Scientist: How does a binder grip exposed hydrophobic side chains on a helical surface while accommodating the charges around them? That is the problem posed by UPF0122 protein AB8B22_01685.

The target sequence is: MNKLEKLEDFLRHSILFLYYGELFSKKQREYLELYFEENSSFSEIAKKYKITRQAVYDNIKRGIKQLDEYEEKLKIFEKEKELKNKLLFLKSNFTLENLEKIIKEFDYDENLE

The starting binder, a nanobody, is: QVQLQESGGGLVQAGGSLRLSCAASGFTFSSSILGWYRQAPGKEREFVAWILSNGITYYADSVKGRFTISRDNAKNTVYLQMNSLKPEDTAVYYCARLVFDGGKLVYYWGQGTQVTVSS

Predicted structure:
């Protein structure tokens, strides 16, 4: 159990890390991988990189903030969830009109109809 | 409709092992977050384990090293392998599907399966 976040926030940020992990520098990404994907404690990470536990905490805290900023600006997780919900609606309420409405959201030539 | 059905609970001696299964339907299993929670009498339901769609797992400290969550996407089934069981593990175990909706975590629960660990 990590000590930086509530359990549900940890889960959310773990998912955001799947979307945005490649946007971090290699070194910052390594800290976050140990934290999110390997369930490493701050003490274990600190020992591995021979730095203080506080430095690990500060690095991870900055990474979490950056994950929230990426999602706020890019909204990839939110938009994928919205698309999934629209597809589930279509599955239950199929019409060609409903399908075409969803497809239109991906038109790069907006306003062409 | 989301359906989750746990099985594999029962009575087991301390130090023993048990494997729980949860059969799922009504949603896309392979892209879903699945988990196990448990509730002992008179206590709040507590987190046991999660497994993300990419297979990353996370465990409560009280079960880490003893329990293993896994998934079989071909069978739409999530498992909890419980080893080195202790009387403190006695609880109703619930399978869960976790969904983020507007940044809020929404849970879909199974009916639960009783696990009893005797001394």
């Amino acid at each position: 159990m990590n000590k930086l976040e509530k359990l549900e926030d940890f889960l959310r940020h773990s998912i955001l890390f799947l979307y945005y992990g490649e946007l971090f520098s290699k070194k910052q990404r390594e800290y976050l991988e140990l934290y999110f994907e390997e369930n490493s404690s701050f003490s274990e990470i600190a020992k591995k990189y021979k730095i203080t536990r506080q430095a690990v905490y500060d690095n991870i805290k900055r990474g979490i903030k950056q994950l929230d900023e990426y999602e706020e600006k890019l909204k990839i997780f939110e938009k994928e969830k919205e698309l999934k919900n629209k597809l589930l609606f279509l599955k239950s309420n199929f019409t060609l009109e409903n399908l075409e409405k969803i497809i239109k959201e991906f038109d790069y030539d907006e306003n062409l109809e | 409709q989301v359906q989750l059905q746990e099985s594999g609970g029962g009575l087991v001696q301390a130090g023993g092992s048990l494997r729980l299964s949860c059969a799922a339907s009504g949603f896309t299993f392979s892209s879903s977050i699945l988990g196990w929670y448990r509730q002992a009498p008179g206590k709040e339901r507590e987190f046991v384990a999660w497994i993300l769609s990419n297979g990353i797992t996370y465990y409560a400290d009280s079960v880490k090293g003893r329990f293993t969550i896994s998934r079989d996407n071909a069978k739409n089934t999530v498992y909890l392998q419980m080893n080195s069981l202790k009387p403190e593990d006695t609880a109703v175990y619930y399978c869960a599907r976790l969904v983020f909706d507007g940044g809020k975590l929404v849970y879909y629960w199974g009916q639960g399966t009783q696990v009893t660990v005797s001394s």

Colleague: Target Leu7, Phe10, Leu11, Ile15, Leu18 and Phe77 offer nonpolar surface, accompanied by charged Glu8, Arg12, Glu37, Lys81 and Lys84. Every structure and binding outcome here is a prediction, with no measurement behind it. Numbering runs sequentially along each chain.

Scientist: In the binder's CDR2 loop, Tyr58 touches target Met1, Phe10 and Asn39. In CDR3, Leu105 meets target Glu8 and Leu11, and Tyr107 hydrogen-bonds to that glutamate. What do Tyr58→Lys, Leu105→Phe and Tyr107→Val do?

Colleague: This mutant ranks far below the start. No reliable binding arrangement emerges, so contacts cannot tell us which mutation matters.

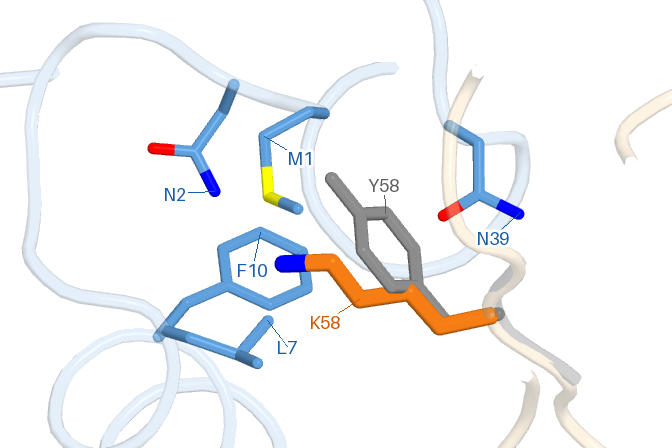
Tyr58→Lys overlaid on the earlier pose near target Met1, Phe10 and Asn39, with the old side chain gray, the new orange and target residues blue. The close-ups each come from a single predicted structure, whose polar contacts are dashed; some don't hold up in repeat predictions, and the text doesn't count them.

Scientist: And just Leu105→Phe and Tyr107→Val, both beside target Glu8?

Colleague: Again far lower, with no dependable placement. This pair is enough to do harm, perhaps because valine cannot supply tyrosine's hydrogen bond or phenylalanine crowds the helix.

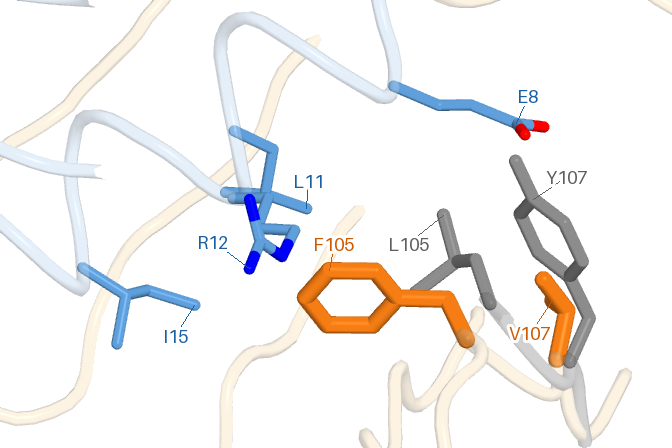
Leu105→Phe and Tyr107→Val overlaid on the earlier pose near target Glu8 and Leu11.

Scientist: Thr28 in CDR1 grazes target Lys84, binder Leu34 has no lasting contact, and Leu98 in CDR3 brushes target Leu11. What about Thr28→Ile, Leu34→Met and Leu98→Gly?

Colleague: The ranking is essentially unchanged, so the start stays. Ile28 rests against target Lys84, but binder Lys64 loses its hydrogen bond to target Asn39, and Leu105 leaves target Leu11. Gains and losses may cancel.

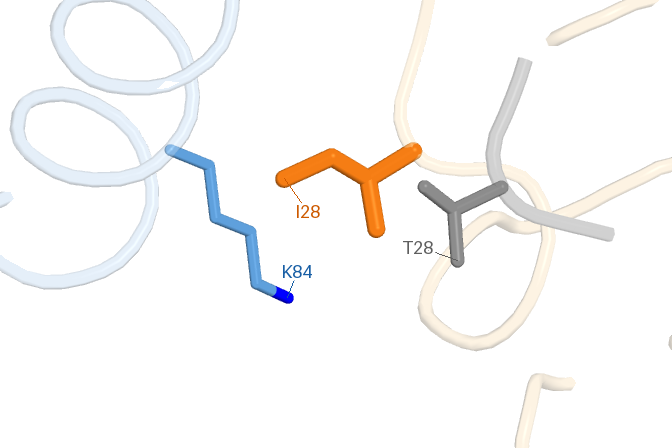
Thr28→Ile beside target Lys84.

Scientist: Suppose Thr28→Ile and Leu98→Gly come instead with Ile56→Val, where CDR2 touches target Glu37.

Colleague: That is expected to enhance affinity and becomes the best design so far. Val56 still meets target Glu37, and Ile28 reaches target Leu88 as well as Lys84. The added hydrophobic contact may help, though no mutation is isolated.

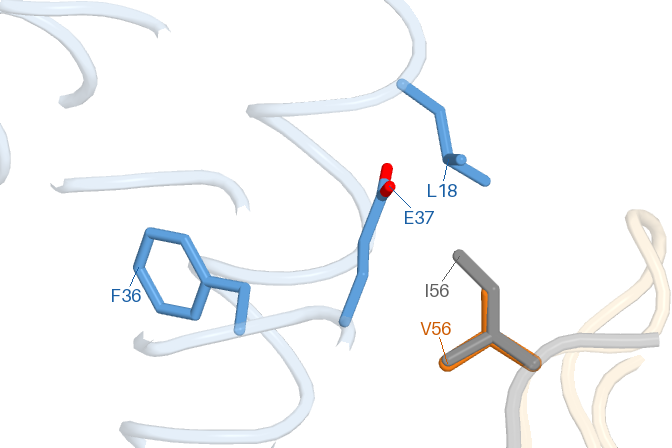
Ile56→Val near target Leu18, Phe36 and Glu37.

Scientist: Binder Tyr58 now lies against target Phe10 and Leu11, hydrogen-bonding to target Ser14 and the Phe36 backbone. Val56 meets target Glu37, and Asp101 in CDR3 skims target Lys81. How do Val56→Asn, Tyr58→His and Asp101→Glu fare?

Colleague: They rank much lower. Asn56 gains a hydrogen bond to target Glu37, but His58 keeps only target Phe10. The new polar groups may not repay the cost of shedding water.

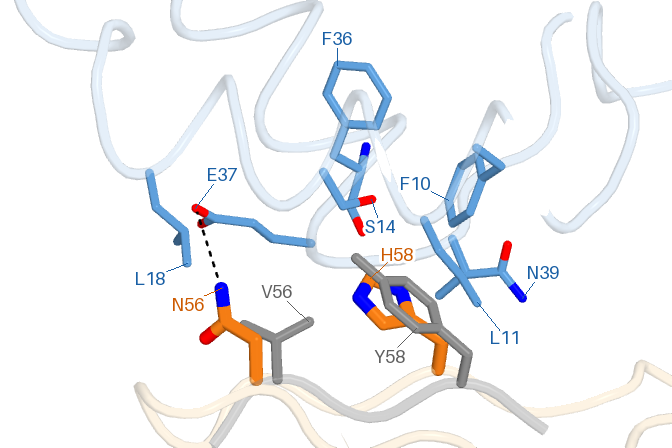
Tyr58→His and Val56→Asn near target Phe10, Ser14 and Glu37.

Scientist: Next are Ser31→Gln, Phe100→Ile and Gly103→Trp. Ser31 in CDR1 hydrogen-bonds to target Lys84. In CDR3, Phe100 nestles among target Glu8, Leu11, Arg12, Ile15 and Phe77, while Gly103 grazes that arginine.

Colleague: Predicted affinity falls sharply. Gln31 keeps the hydrogen bond and Trp103 leans on target Arg12, but Ile100 loses target Glu8, Leu11 and Ile15. Isoleucine probably cannot cover what the ring spans.

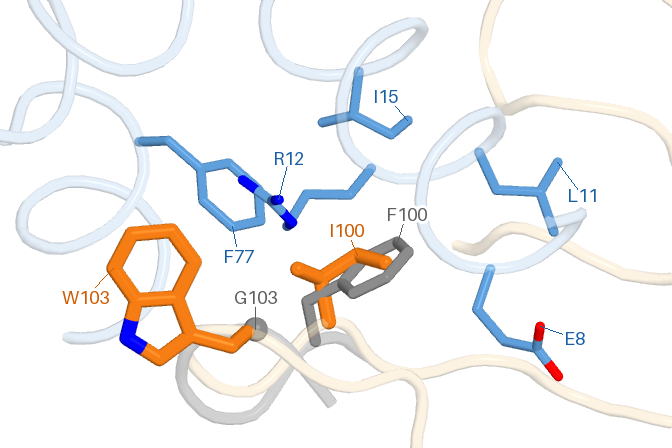
Phe100→Ile and Gly103→Trp near target Leu11, Arg12, Ile15 and Phe77.

Scientist: Trp50 in CDR2 covers target Leu7 and Leu11. What if Trp50→Met joins Tyr58→Ile and Phe100→Leu, which replace the rings facing target Phe10 and Phe77?

Colleague: The mutant ranks far lower, and its position on the target is uncertain. All three replacements are hydrophobic, suggesting that size and shape also matter.

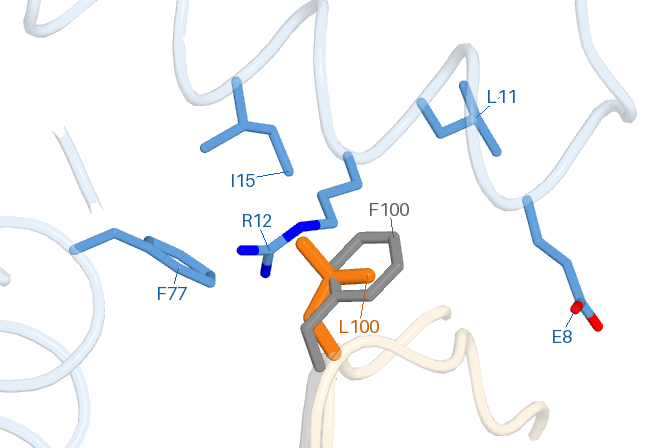
Phe100→Leu near target Leu11, Ile15 and Phe77.

Scientist: Take Ser31→Tyr and Tyr58→Asn, changing the hydrogen-bond partners of target Lys84 and Ser14.

Colleague: They are expected to reduce affinity greatly, and no convincing complex appears. Added bulk at binder position 31 or a polar amide at 58 could be responsible.

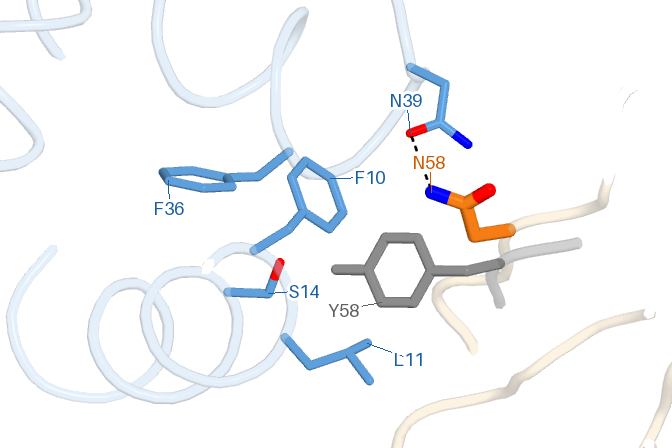
Tyr58→Asn near target Phe10, Ser14 and Phe36.

Scientist: In CDR2, Asn54, Val56 and Tyr58 touch target Leu18, Glu37 and Phe10, respectively. What follows from Asn54→Ser, Val56→Ile and Tyr58→Arg?

Colleague: A much lower rank, without a trustworthy pose. Ile56 merely restores the starting residue, so I suspect the charge beside target Phe10 or the shorter serine.

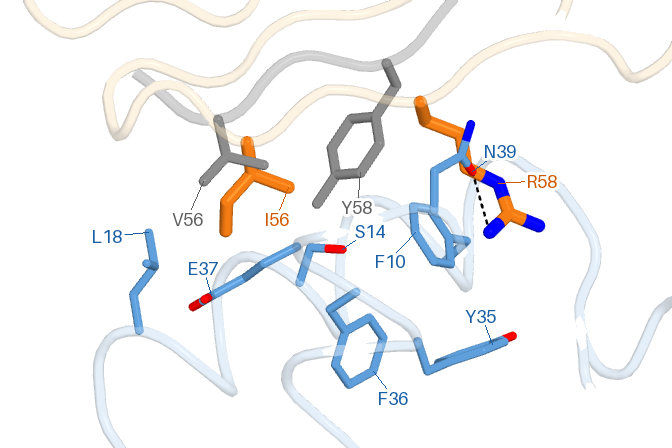
Tyr58→Arg and Val56→Ile near target Phe10, Leu18 and Glu37.

Scientist: And Ile28→Asp, Trp50→Thr and Gly102→Gln? The isoleucine contacts target Lys84 and Leu88, the tryptophan covers target Leu7 and Leu11, and the CDR3 glycine skims target Arg12 and Lys81.

Colleague: Far lower as well. Asp28 forms a salt bridge with target Lys84 but leaves Leu88, and Thr50 loses target Leu7. An ion pair seemingly cannot replace that hydrophobic coverage.

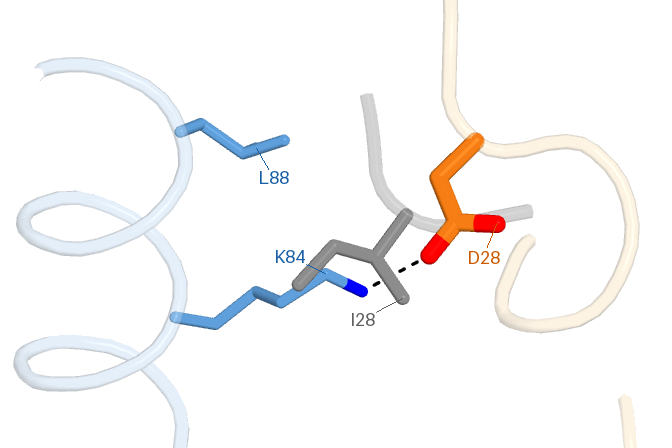
Ile28→Asp beside target Lys84 and Leu88.

Scientist: How about Tyr58→Val with Gly103→Asn? The tyrosine sits by target Phe10 and Ser14, while the glycine brushes target Arg12.

Colleague: This ranks higher, and both mutations carry forward. Val58 touches only target Phe10, but binder Asn103 and the Gly102 backbone both hydrogen-bond to target Arg12. These bonds may compensate for the tyrosine's, which appear dispensable here.

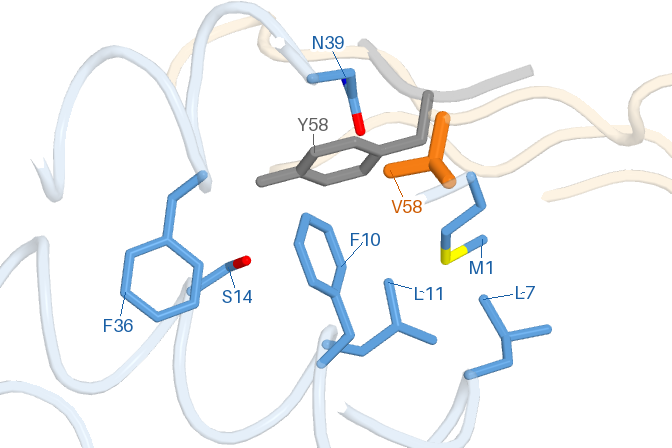
Tyr58→Val near target Phe10, Leu11 and Ser14.

Scientist: Consider Ser31→Ile, Ile33→Gln and Asp101→Tyr. Ser31 bonds to target Lys84, Ile33 in CDR1 touches target Ile15, and Asp101 hardly reaches target Lys81.

Colleague: Expected affinity drops steeply. Gln33 still meets target Ile15, but Ile31 has no lasting contact. Binder Trp50 also loses target Leu7, and Tyr107 its bond to target Glu8, suggesting a wider disturbance.

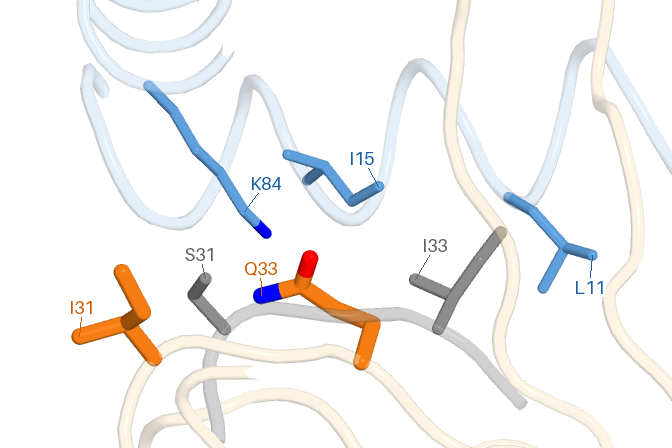
Ile33→Gln and Ser31→Ile near target Leu11, Ile15 and Lys84.

Scientist: Ser53 in CDR2 grazes target Leu18, Asp101 skims target Lys81, and Asn103 bonds to target Arg12. What do Ser53→Pro, Asp101→Glu and Asn103→Lys do?

Colleague: Together they are expected to enhance affinity, and all are kept. Pro53 and neighbouring Leu52 settle against target Ile15, which binder Phe100 leaves. Lys103 lies along target Arg12 without the hydrogen bond, and Glu101 forms a salt bridge with target Lys81. Its longer reach may help, though the earlier Glu101 mutant lacks this bridge, so context seems important.

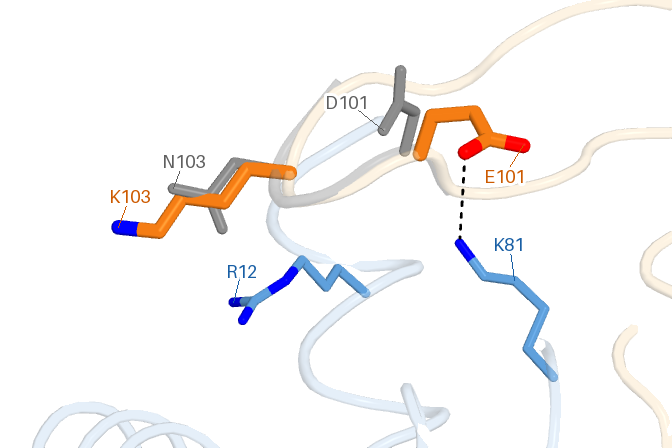
Asn103→Lys and Asp101→Glu beside target Arg12 and Lys81.

Scientist: Then Pro53→Phe, Asn54→Tyr and Lys103→Glu, at contacts with target Ile15, Leu18 and Arg12?

Colleague: That mutant ranks lower. Phe53 adds target Phe77, but binder Ile33 and Leu52 lose target Ile15, and Glu101 loses its salt bridge. The rings may displace their neighbours.

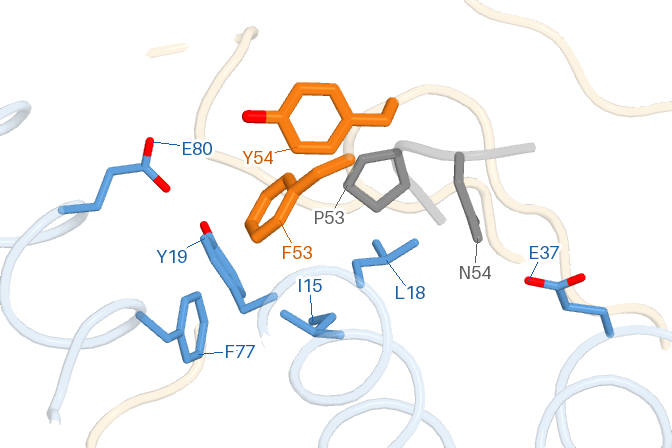
Pro53→Phe and Asn54→Tyr near target Ile15, Leu18 and Phe77.

Scientist: Leu52 rests on target Ser14 and Ile15, while Glu101 pairs with target Lys81. What of Leu52→Glu and Glu101→Gln?

Colleague: A large loss of affinity is predicted. Glu52 hydrogen-bonds to target Ser14, but it and Pro53 leave target Ile15, and neutral Gln101 cannot form the salt bridge. Either loss could matter.

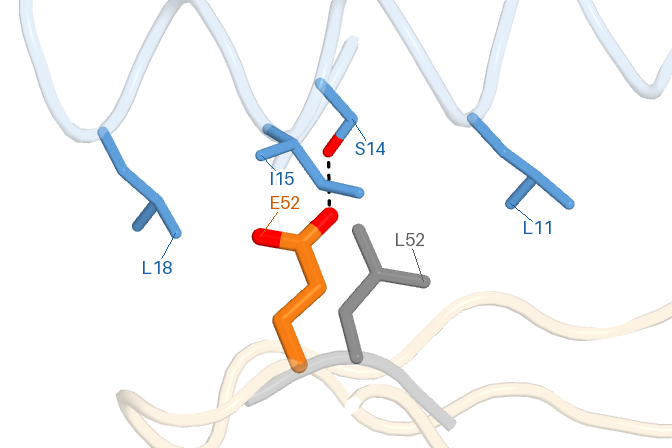
Leu52→Glu near target Ser14 and Ile15.

Scientist: Phe100 contacts target Leu11, Arg12 and Phe77, while Leu105 meets target Glu8. How do Phe100→His and Leu105→Thr compare?

Colleague: They rank far below the best design so far, with no settled placement. Both add polarity where nonpolar surface is probably preferred.

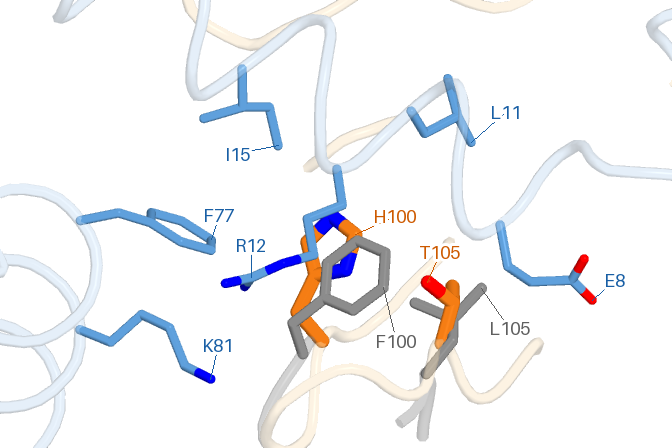
Phe100→His and Leu105→Thr near target Glu8, Leu11 and Phe77.

Scientist: And Leu52→Trp, Asn54→Glu and Leu105→Lys, facing target Ile15, Leu18 and Glu8?

Colleague: These are expected to reduce affinity greatly. The complex is too uncertain to interpret, though crowding or charge near hydrophobic surface could contribute.

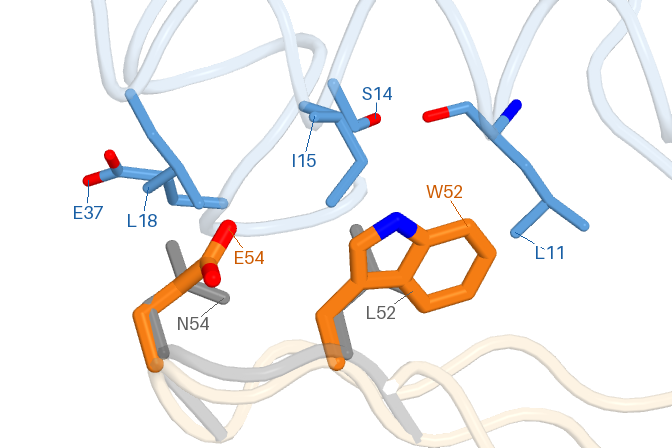
Leu52→Trp and Asn54→Glu overlaid on the earlier pose near target Ile15 and Leu18.

Scientist: Phe27 in CDR1 brushes target Leu88, Pro53 touches target Ile15, and Leu105 meets target Glu8. What about Phe27→Asp, Pro53→Tyr and Leu105→Ile?

Colleague: The rank is lower. Tyr53 and Ile105 keep those partners, and Asp27 gains a salt bridge to target Lys91. However, binder Ile28 loses target Lys84 and Leu88, and binder Ser31 its hydrogen bond, possibly outweighing the gain.

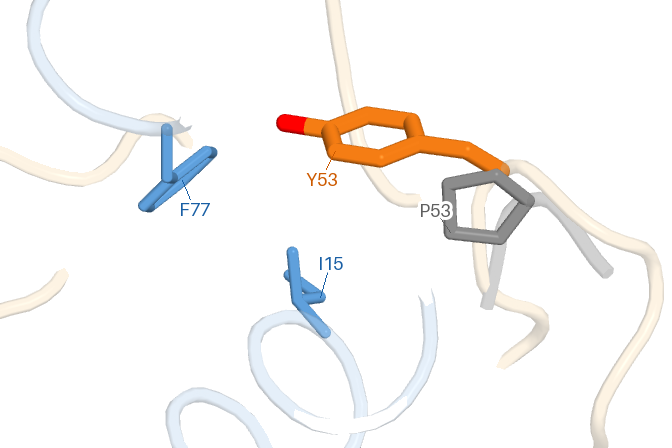
Pro53→Tyr near target Ile15 and Phe77.

Scientist: Which design comes out on top?

Colleague: The one carrying Thr28→Ile, Ser53→Pro, Ile56→Val, Tyr58→Val, Leu98→Gly, Asp101→Glu and Gly103→Lys. It ranks far above the start, with a confidently predicted interface.

Its sequence is: QVQLQESGGGLVQAGGSLRLSCAASGFIFSSSILGWYRQAPGKEREFVAWILPNGVTVYADSVKGRFTISRDNAKNTVYLQMNSLKPEDTAVYYCARGVFEGKKLVYYWGQGTQVTVSS

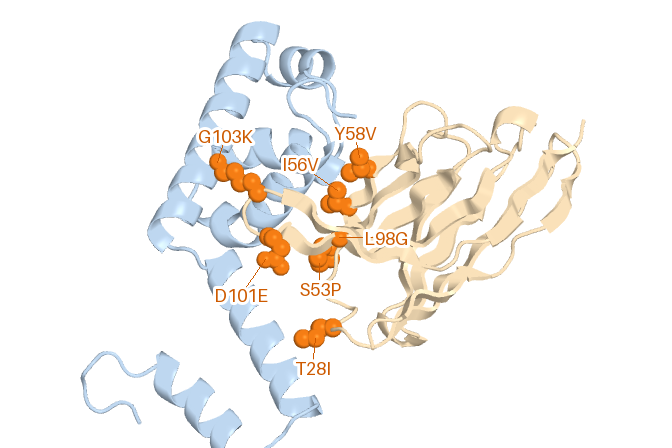
The final complex, with the target pale blue, the binder pale orange and side chains differing from the start as orange spheres.

Scientist: So what does this target want from a binder?

Colleague: The predictions favor a hydrophobic centre: aromatic Trp50 over target Leu7 and Leu11, Phe100 against target Leu11 and Phe77, and compact Ile33, Leu52 and Pro53 around target Ile15. Valine suffices at binder positions 56 and 58, while Ile28 reaches target Leu88. Around these, they favor hydrogen bonds from Ser31 to target Lys84 and Tyr107 to target Glu8, acidic Glu101 opposite target Lys81, and asparagine or lysine at 103 along target Arg12.

Because the mutations come in groups, these preferences are inferences. They argue against shrinking Trp50 or Phe100, putting large rings at binder positions 52 to 54, and giving up hydrophobic contact to gain a salt bridge or hydrogen bond through an acidic residue at 27, 28 or 52.